Client: The target is a SUKH-3 domain containing protein.

Target sequence: MTSPEEDFDRALRRAGWHPGRKVDISAYRTWYAAEGYEQHAAGETFLEEYGGLRFDESGPGVSVARQPFFIDPSRTGGEDELVAAWAENLGKNIVPLGDLEREMITFGMDEDGLIYLFAGFAKVKGANREGLKSLVLGIDGETLDG

Starting minibinder: GLTEEEVEERLKNLVDNGYGPYLLGKLRYVINKALKEAEEEGKEEEKKKVLDLLKSKKADALPNAAEVLAAAAKFSKEAKKFYEKYKKFAESLQ

Predicted starting complex, target first:
């Protein structure tokens, strides 16, 4: 039996992550500008480390099922009105980070680094690496109504 | 390709595995927005058709989701975009 942190590290490395990973985020910046998003430091830092990673984890998770997801903002085309509605509801600047369930569900990050899954409600997944861990391991979060 | 019934059956299995509430929430968001657009644009017949298809639905169920989306897609750009993703997703399930 392995610890949650060991399972998360293994999933990160399987997706292609390594300590010190830093990728060029120019394309993401261009895409955000074209889609009308106001970029923020938390999102840029996150994408420099994790941008482009695909997680193929599935099956039972810690408290919810794990589903495959991609960290790639450009996969969230057409979700701008949904993201903007949540940004306004929460009083936050939110940028999309990628998709879960093969483009069906968008997740994003506010300027404080907090990660959310969006539907007609939102699930708060945690900040930065902890939010990513929740997505990877299937850890549920607080539900916010719209 | 899959029939609407086969799409609904595969998506029902996702509800049973913990992600169904997200899909249901997203579906409701898209449909409610389409209904609001229809009301604002005076498209009463389109609005009524979507409402009639929804009459038997409950919060935790996905019956006829493809049919409801297809009806909304005839007048709502956001519903049309989501319907194309929804069909593609359902076709990718094993």
């Amino acid at each position: 039996m392995t610890s949650p942190e060991e399972d998360f590290d293994r999933a990160l490395r399987r997706a292609g992550w390594h300590p010190g990973r830093k990728v060029d985020i120019s394309a993401y910046r261009t895409w955000y500008a074209a889609e009308g998003y106001e970029q923020h430091a938390a999102g840029e830092t996150f994408l420099e480390e994790y941008g482009g990673l695909r997680f193929d984890e599935s099956g039972p998770g810690v408290s919810v099922a794990r589903q495959p997801f991609f960290i790639d903002p450009s996969r969230t085309g057409g979700e701008d009105e949904l993201v903007a509605a949540w940004a306004e509801n929460l009083g936050k600047n939110i940028v999309p980070l990628g998709d879960l369930e093969r483009e069906m569900i968008t997740f994003g990050m506010d300027e404080d680094g907090l990660i959310y899954l969006f539907a007609g409600f939102a699930k708060v997944k945690g900040a930065n690496r902890e939010g990513l861990k929740s997505l990877v391991l299937g850890i549920d979060g607080e539900t916010l109504d719209g | 390709g899959l029939t609407e019934e086969e799409v609904e059956e595969r998506l029902k299995n996702l509800v049973d595995n913990g992600y169904g509430p997200y899909l249901l929430g997203k579906l409701r968001y898209v449909i409610n927005k389409a209904l609001k657009e229809a009301e604002e644009e005076g498209k009463e017949e389109e609005k009524k058709k979507v409402l009639d298809l929804l009459k038997s639905k409950k919060a935790d169920a996905l019956p006829n989701a493809a049919e409801v989306l297809a009806a909304a897609a005839k007048f709502s750009k956001e519903a049309k975009k989501f319907y194309e993703k929804y069909k593609k997703f359902a076709e990718s399930l094993q």

Consultant: All structures and binding changes here are computed predictions, not laboratory measurements.

Client: Would the Tyr22Ile variant bind the target less well than the starting design?

Consultant: Yes, it is predicted to bind less well. The edit trades an aromatic ring in the binder's second helix for a branched side chain. Neither version docks convincingly, so contacts cannot explain the loss. The starting design remains the incumbent.

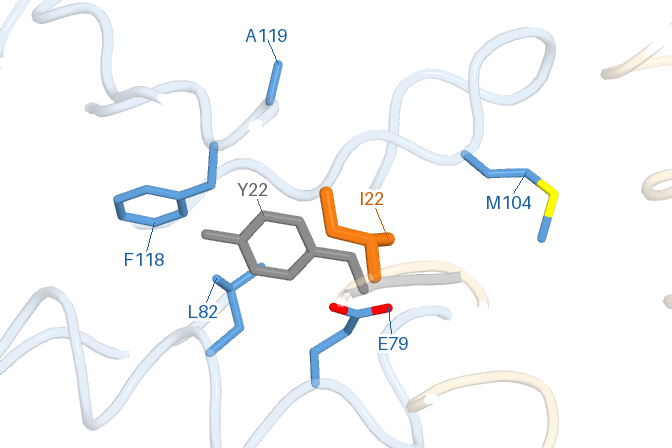
Tyr22Ile, with the old binder overlaid on the new pose: old side chain gray, new one orange, and target residues, including Leu82, Met104 and Phe118, blue. These views use one predicted model apiece and draw its polar contacts as dashes; a bond that most other predictions lack is treated as absent in the text.

Client: Assess whether Pro21Glu + Ala38Ser + Glu78Ile + Phe82Lys is likely to gain or lose affinity.

Consultant: It is predicted to lose affinity. These edits span the second and fifth helices, and with no reliable pose, none can be singled out.

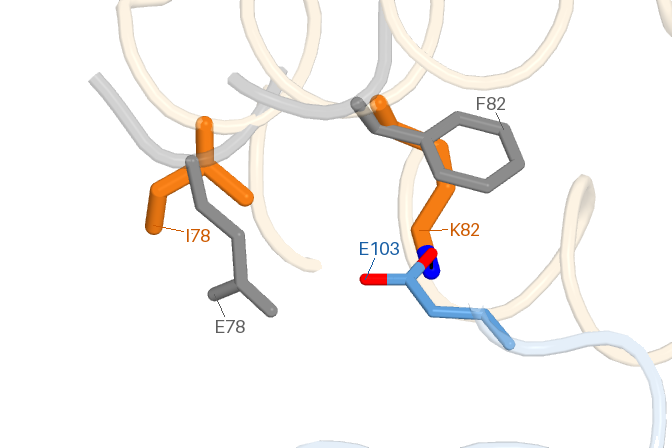
Phe82Lys and Glu78Ile with target Glu103, the old binder overlaid on the new pose.

Client: True or false: Phe82Trp would cost the binder some binding.

Consultant: True, predicted binding falls. With a larger ring in the fifth helix, the binder's placement stays uncertain, as does the cause.

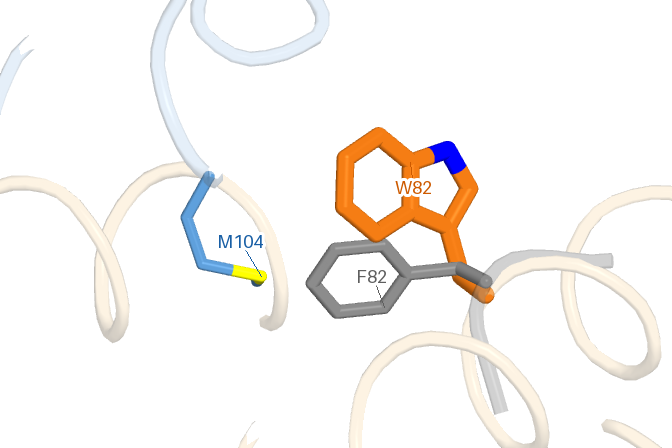
Phe82Trp with target Met104, the old binder overlaid on the new pose.

Client: Verdict on Phe89Ile?

Consultant: Detrimental, by prediction. This fifth-helix position stays hydrophobic but loses its ring, and there is still no dependable interface to interpret.

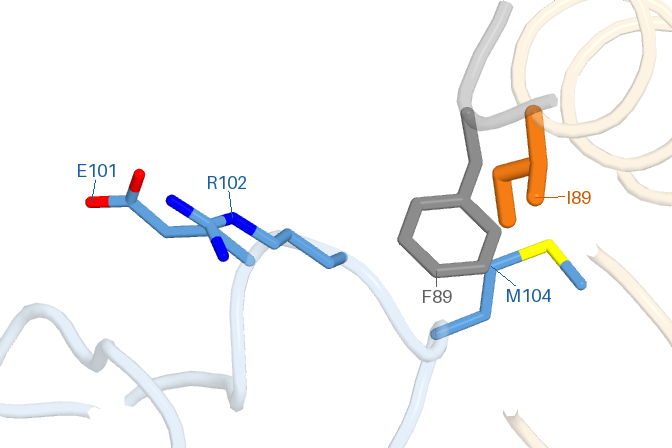
Phe89Ile with target Glu101, Arg102 and Met104.

Client: Would Pro21Glu + Tyr22Met + Gly25Pro + Lys77Leu bind less well than the incumbent?

Consultant: No, it is predicted to bind far better, and a well-defined pose appears. In the second helix, Glu21 and Met22 make backbone hydrogen bonds to target Glu103. Met22 nestles among target Glu103, Ile105, Leu117, Ala119 and Phe121, while Pro25 rests against that same Phe121. Leu77, in the fifth helix, makes no consistent contact.

Flexible methionine may fit this largely hydrophobic patch better than bulky tyrosine or branched isoleucine, though this round isolates no single edit. All four carry forward.

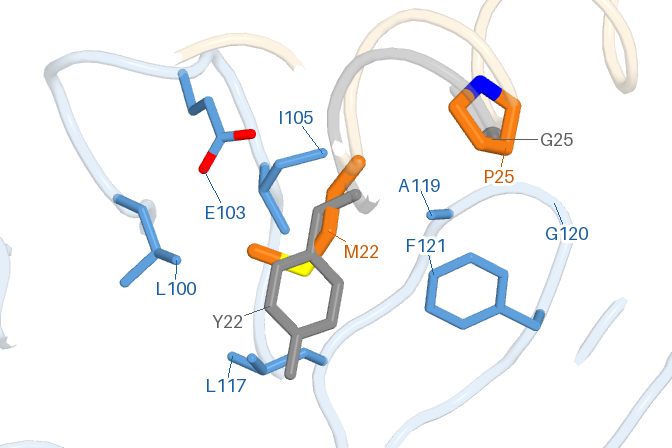
Tyr22Met and Gly25Pro with target Glu103, Ile105, Leu117, Ala119 and Phe121.

Client: Is Met22Ala likely to gain or lose affinity?

Consultant: It is expected to lose a great deal, and the pose becomes uncertain. Alanine can offer the same backbone hydrogen bond, but its methyl group probably cannot fill the space between target Ile105, Leu117 and Phe121.

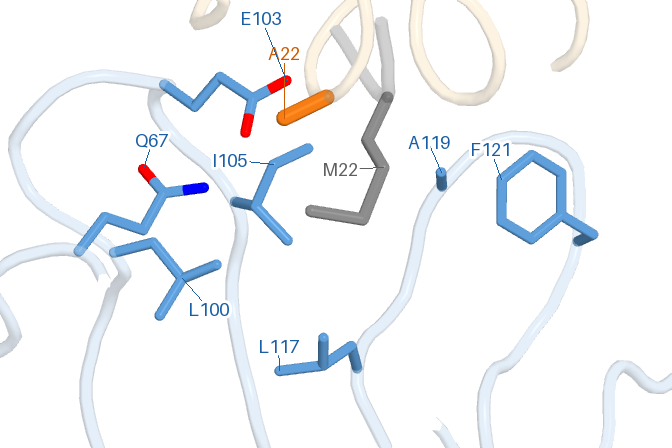
Met22Ala overlaid on the earlier pose, with target Ile105, Leu117, Ala119 and Phe121.

Client: True or false: Glu78Asp would cost some binding.

Consultant: True, and the predicted loss is large. In the fifth helix, Glu78 lies against target Glu81 despite their like charges, and hydrogen-bonds to the backbone of target Leu82. The shorter aspartate keeps only the unfavorable charge pairing, apparently lacking the reach for the rest. Binder Gly20 and Glu21 also lose their backbone bonds to target Glu103.

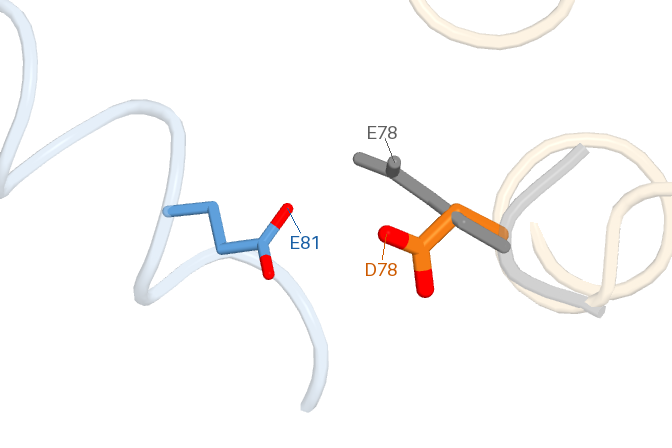
Glu78Asp with target Glu81, the old binder overlaid on the new pose.

Client: Verdict on Lys81Met?

Consultant: Strongly detrimental in the prediction. Lys81, in the fifth helix, touches target Gly78 and forms a salt bridge with target Asp80. Methionine is similarly long but neutral, and the variant has no reliable pose, suggesting that the charge matters.

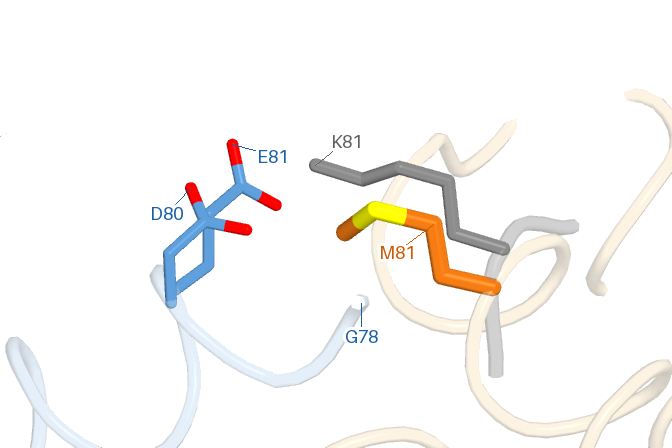
Lys81Met overlaid on the earlier pose, with target Gly78, Asp80 and Glu81.

Client: Would Lys33Arg bind less well than the incumbent?

Consultant: No, modelled binding improves. Lys33, in the second helix, only grazes target Glu81 and Ala85. Arginine keeps the charge and also brushes target Leu82, against which binder Val30 and Glu78 now pack. The benefit may come from this snugger fit nearby, since arginine's own contacts are light. The edit joins the incumbent.

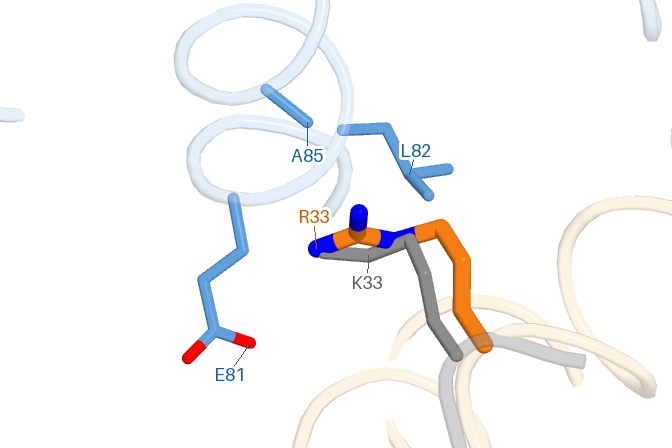
Lys33Arg with target Glu81, Leu82 and Ala85.

Client: Assess whether Leu23Lys is likely to gain or lose affinity.

Consultant: A large loss is predicted. Leu23, in the second helix, leans on target Glu103. Lysine might seem a natural partner for that acid, yet the binder no longer docks convincingly. Leucine's nonpolar packing may be worth more than a possible charge pair.

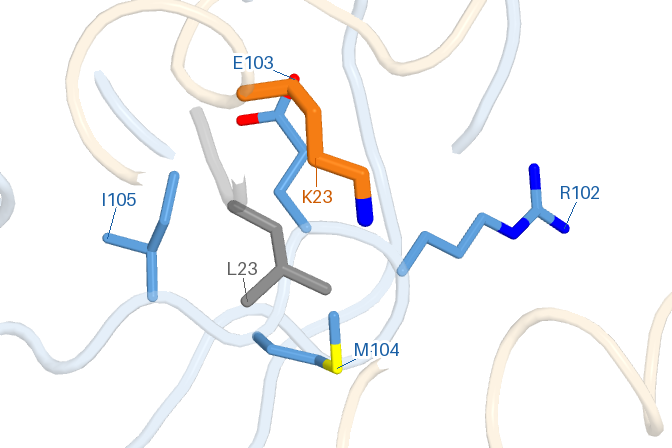
Leu23Lys with target Arg102, Glu103, Met104 and Ile105.

Client: True or false: Leu14Lys + Pro25Tyr + Glu78Asp + Tyr86His would cost some binding.

Consultant: True, computed binding drops sharply, leaving no trustworthy pose. In the incumbent, first-helix Leu14 skims target Arg102, Pro25 meets target Phe121, Glu78 meets target Glu81 and Leu82, and Tyr86 meets target Met104. Glu78Asp is harmful alone in an earlier round and may contribute, but the effects cannot be separated.

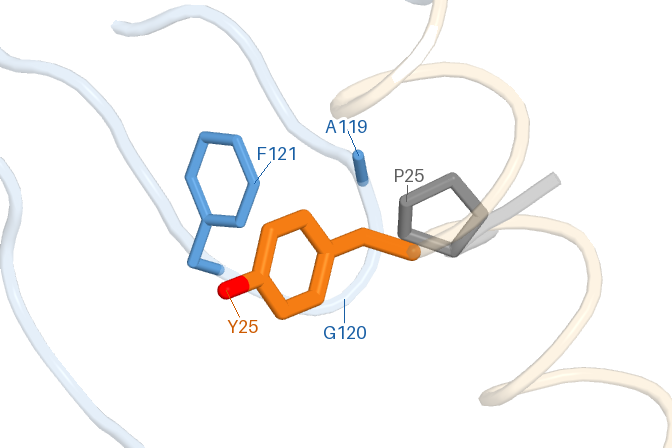
Pro25Tyr with target Ala119, Gly120 and Phe121.

Client: Verdict on Lys26Asn?

Consultant: Predicted to be very detrimental. From the second helix, Lys26 forms a salt bridge with target Glu79, hydrogen-bonds to the backbone of target Met104, and lies along target Ile105 and Ala119. Short, neutral asparagine probably cannot replace either the charged tip or the hydrocarbon stem, and the docking becomes uncertain.

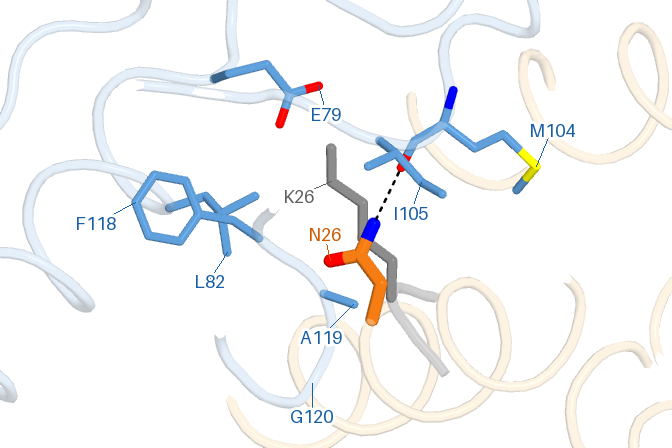
Lys26Asn with target Glu79, Met104, Ile105 and Ala119.

Client: Would Gly20Lys bind less well than the incumbent?

Consultant: Yes, far less well, by prediction. Gly20, in the second helix, makes a backbone hydrogen bond to target Glu103, whereas lysine finds no stable partner. Binder Tyr19 also loses its hold on target Gln67 and Arg102, although binder Leu23 gains contact with target Met104. Glycine may permit a local backbone shape that lysine disfavors.

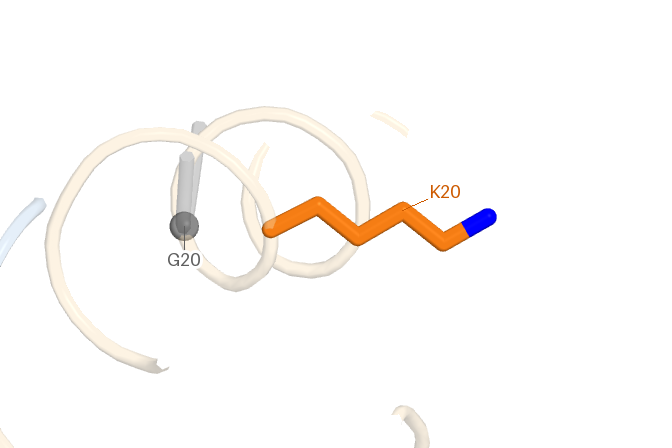
Gly20Lys, the old binder overlaid on the new pose, with no target residue near enough to draw.

Client: Is Lys81Glu likely to gain or lose affinity?

Consultant: It is expected to lose heavily, with no clear pose remaining. The incumbent's Lys81 pairs with both Asp80 and Glu81 of the target, so glutamate presumably turns attraction into repulsion. Together with the methionine result, this argues for a positive charge here.

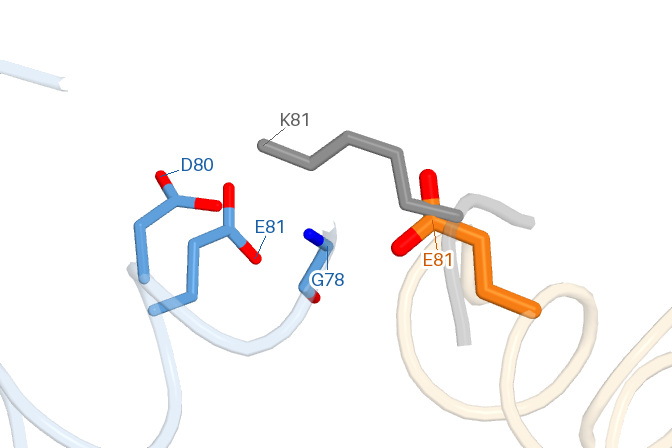
Lys81Glu with target Gly78, Asp80 and Glu81.

Client: True or false: Phe82Tyr would cost some binding.

Consultant: True, much of the predicted binding is lost. Binder Phe82 sits against target Leu82 and Met104. Tyrosine keeps the former but exchanges the latter for target Glu79. Binder Glu78 also slips off target Leu82, while binder Leu23 picks up target Met104. The added hydroxyl may suit this greasy spot poorly and displace the ring.

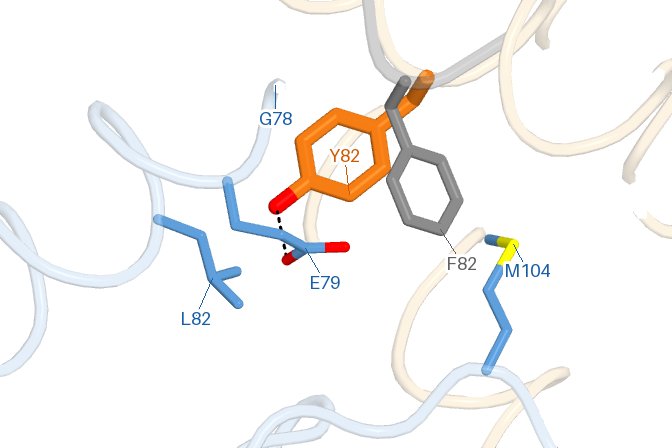
Phe82Tyr with target Gly78, Glu79, Leu82 and Met104.

Client: Verdict on Tyr86Phe?

Consultant: Beneficial in the prediction, so it enters the incumbent. Both rings reach target Met104 from the fifth helix, and the contacts alone do not explain the gain. Removing the hydroxyl may spare the cost of burying a polar group.

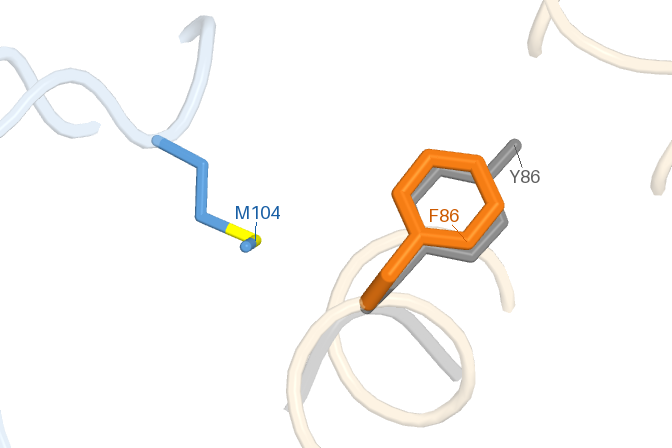
Tyr86Phe with target Met104.

Client: Would Pro25Ala bind less well than the incumbent?

Consultant: Yes, modelled binding is far weaker. Alanine still touches target Phe121, but binder Tyr19 loses its packing and hydrogen bond with target Arg102, and binder Gly20 its backbone bond to target Glu103. New contacts from binder Met22, Leu23 and Phe89 to target Phe118, Met104 and Glu101, respectively, do not compensate. Proline's rigidity may hold the start of the second helix in position.

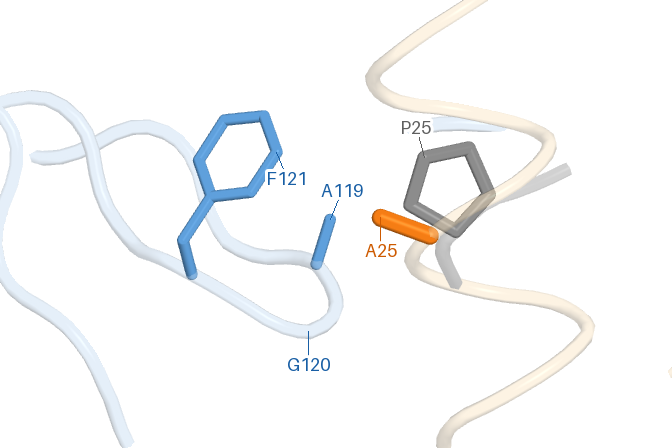
Pro25Ala with target Ala119, Gly120 and Phe121.

Client: Which design is best overall?

Consultant: The one carrying Pro21Glu + Tyr22Met + Gly25Pro + Lys33Arg + Lys77Leu + Tyr86Phe. It has a confidently modelled interface and is predicted to bind far better than the start.

Final sequence: GLTEEEVEERLKNLVDNGYGEMLLPKLRYVINRALKEAEEEGKEEEKKKVLDLLKSKKADALPNAAEVLAAAAKFSLEAKKFYEKFKKFAESLQ

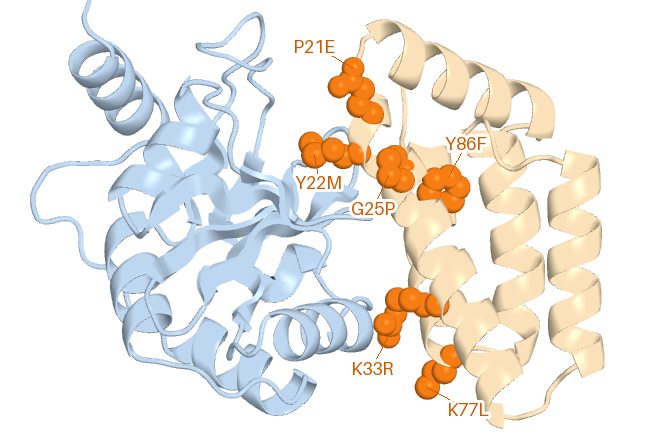
The whole final complex, target pale blue and binder pale orange, with side chains that differ from the start as orange spheres.

Client: What does this target want from a binder?

Consultant: The predictions favor hydrophobic packing bordered by positive charges, supplied by two helices. In the second helix, they favor long, flexible Met22 against target Ile105, Leu117 and Phe121, with nonpolar Leu23 and rigid Pro25 nearby. Binder residues 20 to 22 make backbone hydrogen bonds to target Glu103, while Tyr19 engages target Arg102 and Tyr29 meets target Trp86. At the edge, arginine is preferred to lysine at binder position 33.

In the fifth helix, they favor phenylalanines at 82, 86 and 89 around target Met104. Binder lysines 26, 81 and 85 complement the target's acidic stretch from Glu79 to Glu81, though Lys85 is supported by contacts alone.

In the binder, the predictions argue against shortening Met22, Lys26 or Glu78, removing the positive charge at 81, placing lysine at 20 or 23, replacing Pro25, or putting a hydroxyl on the rings at 82 and 86.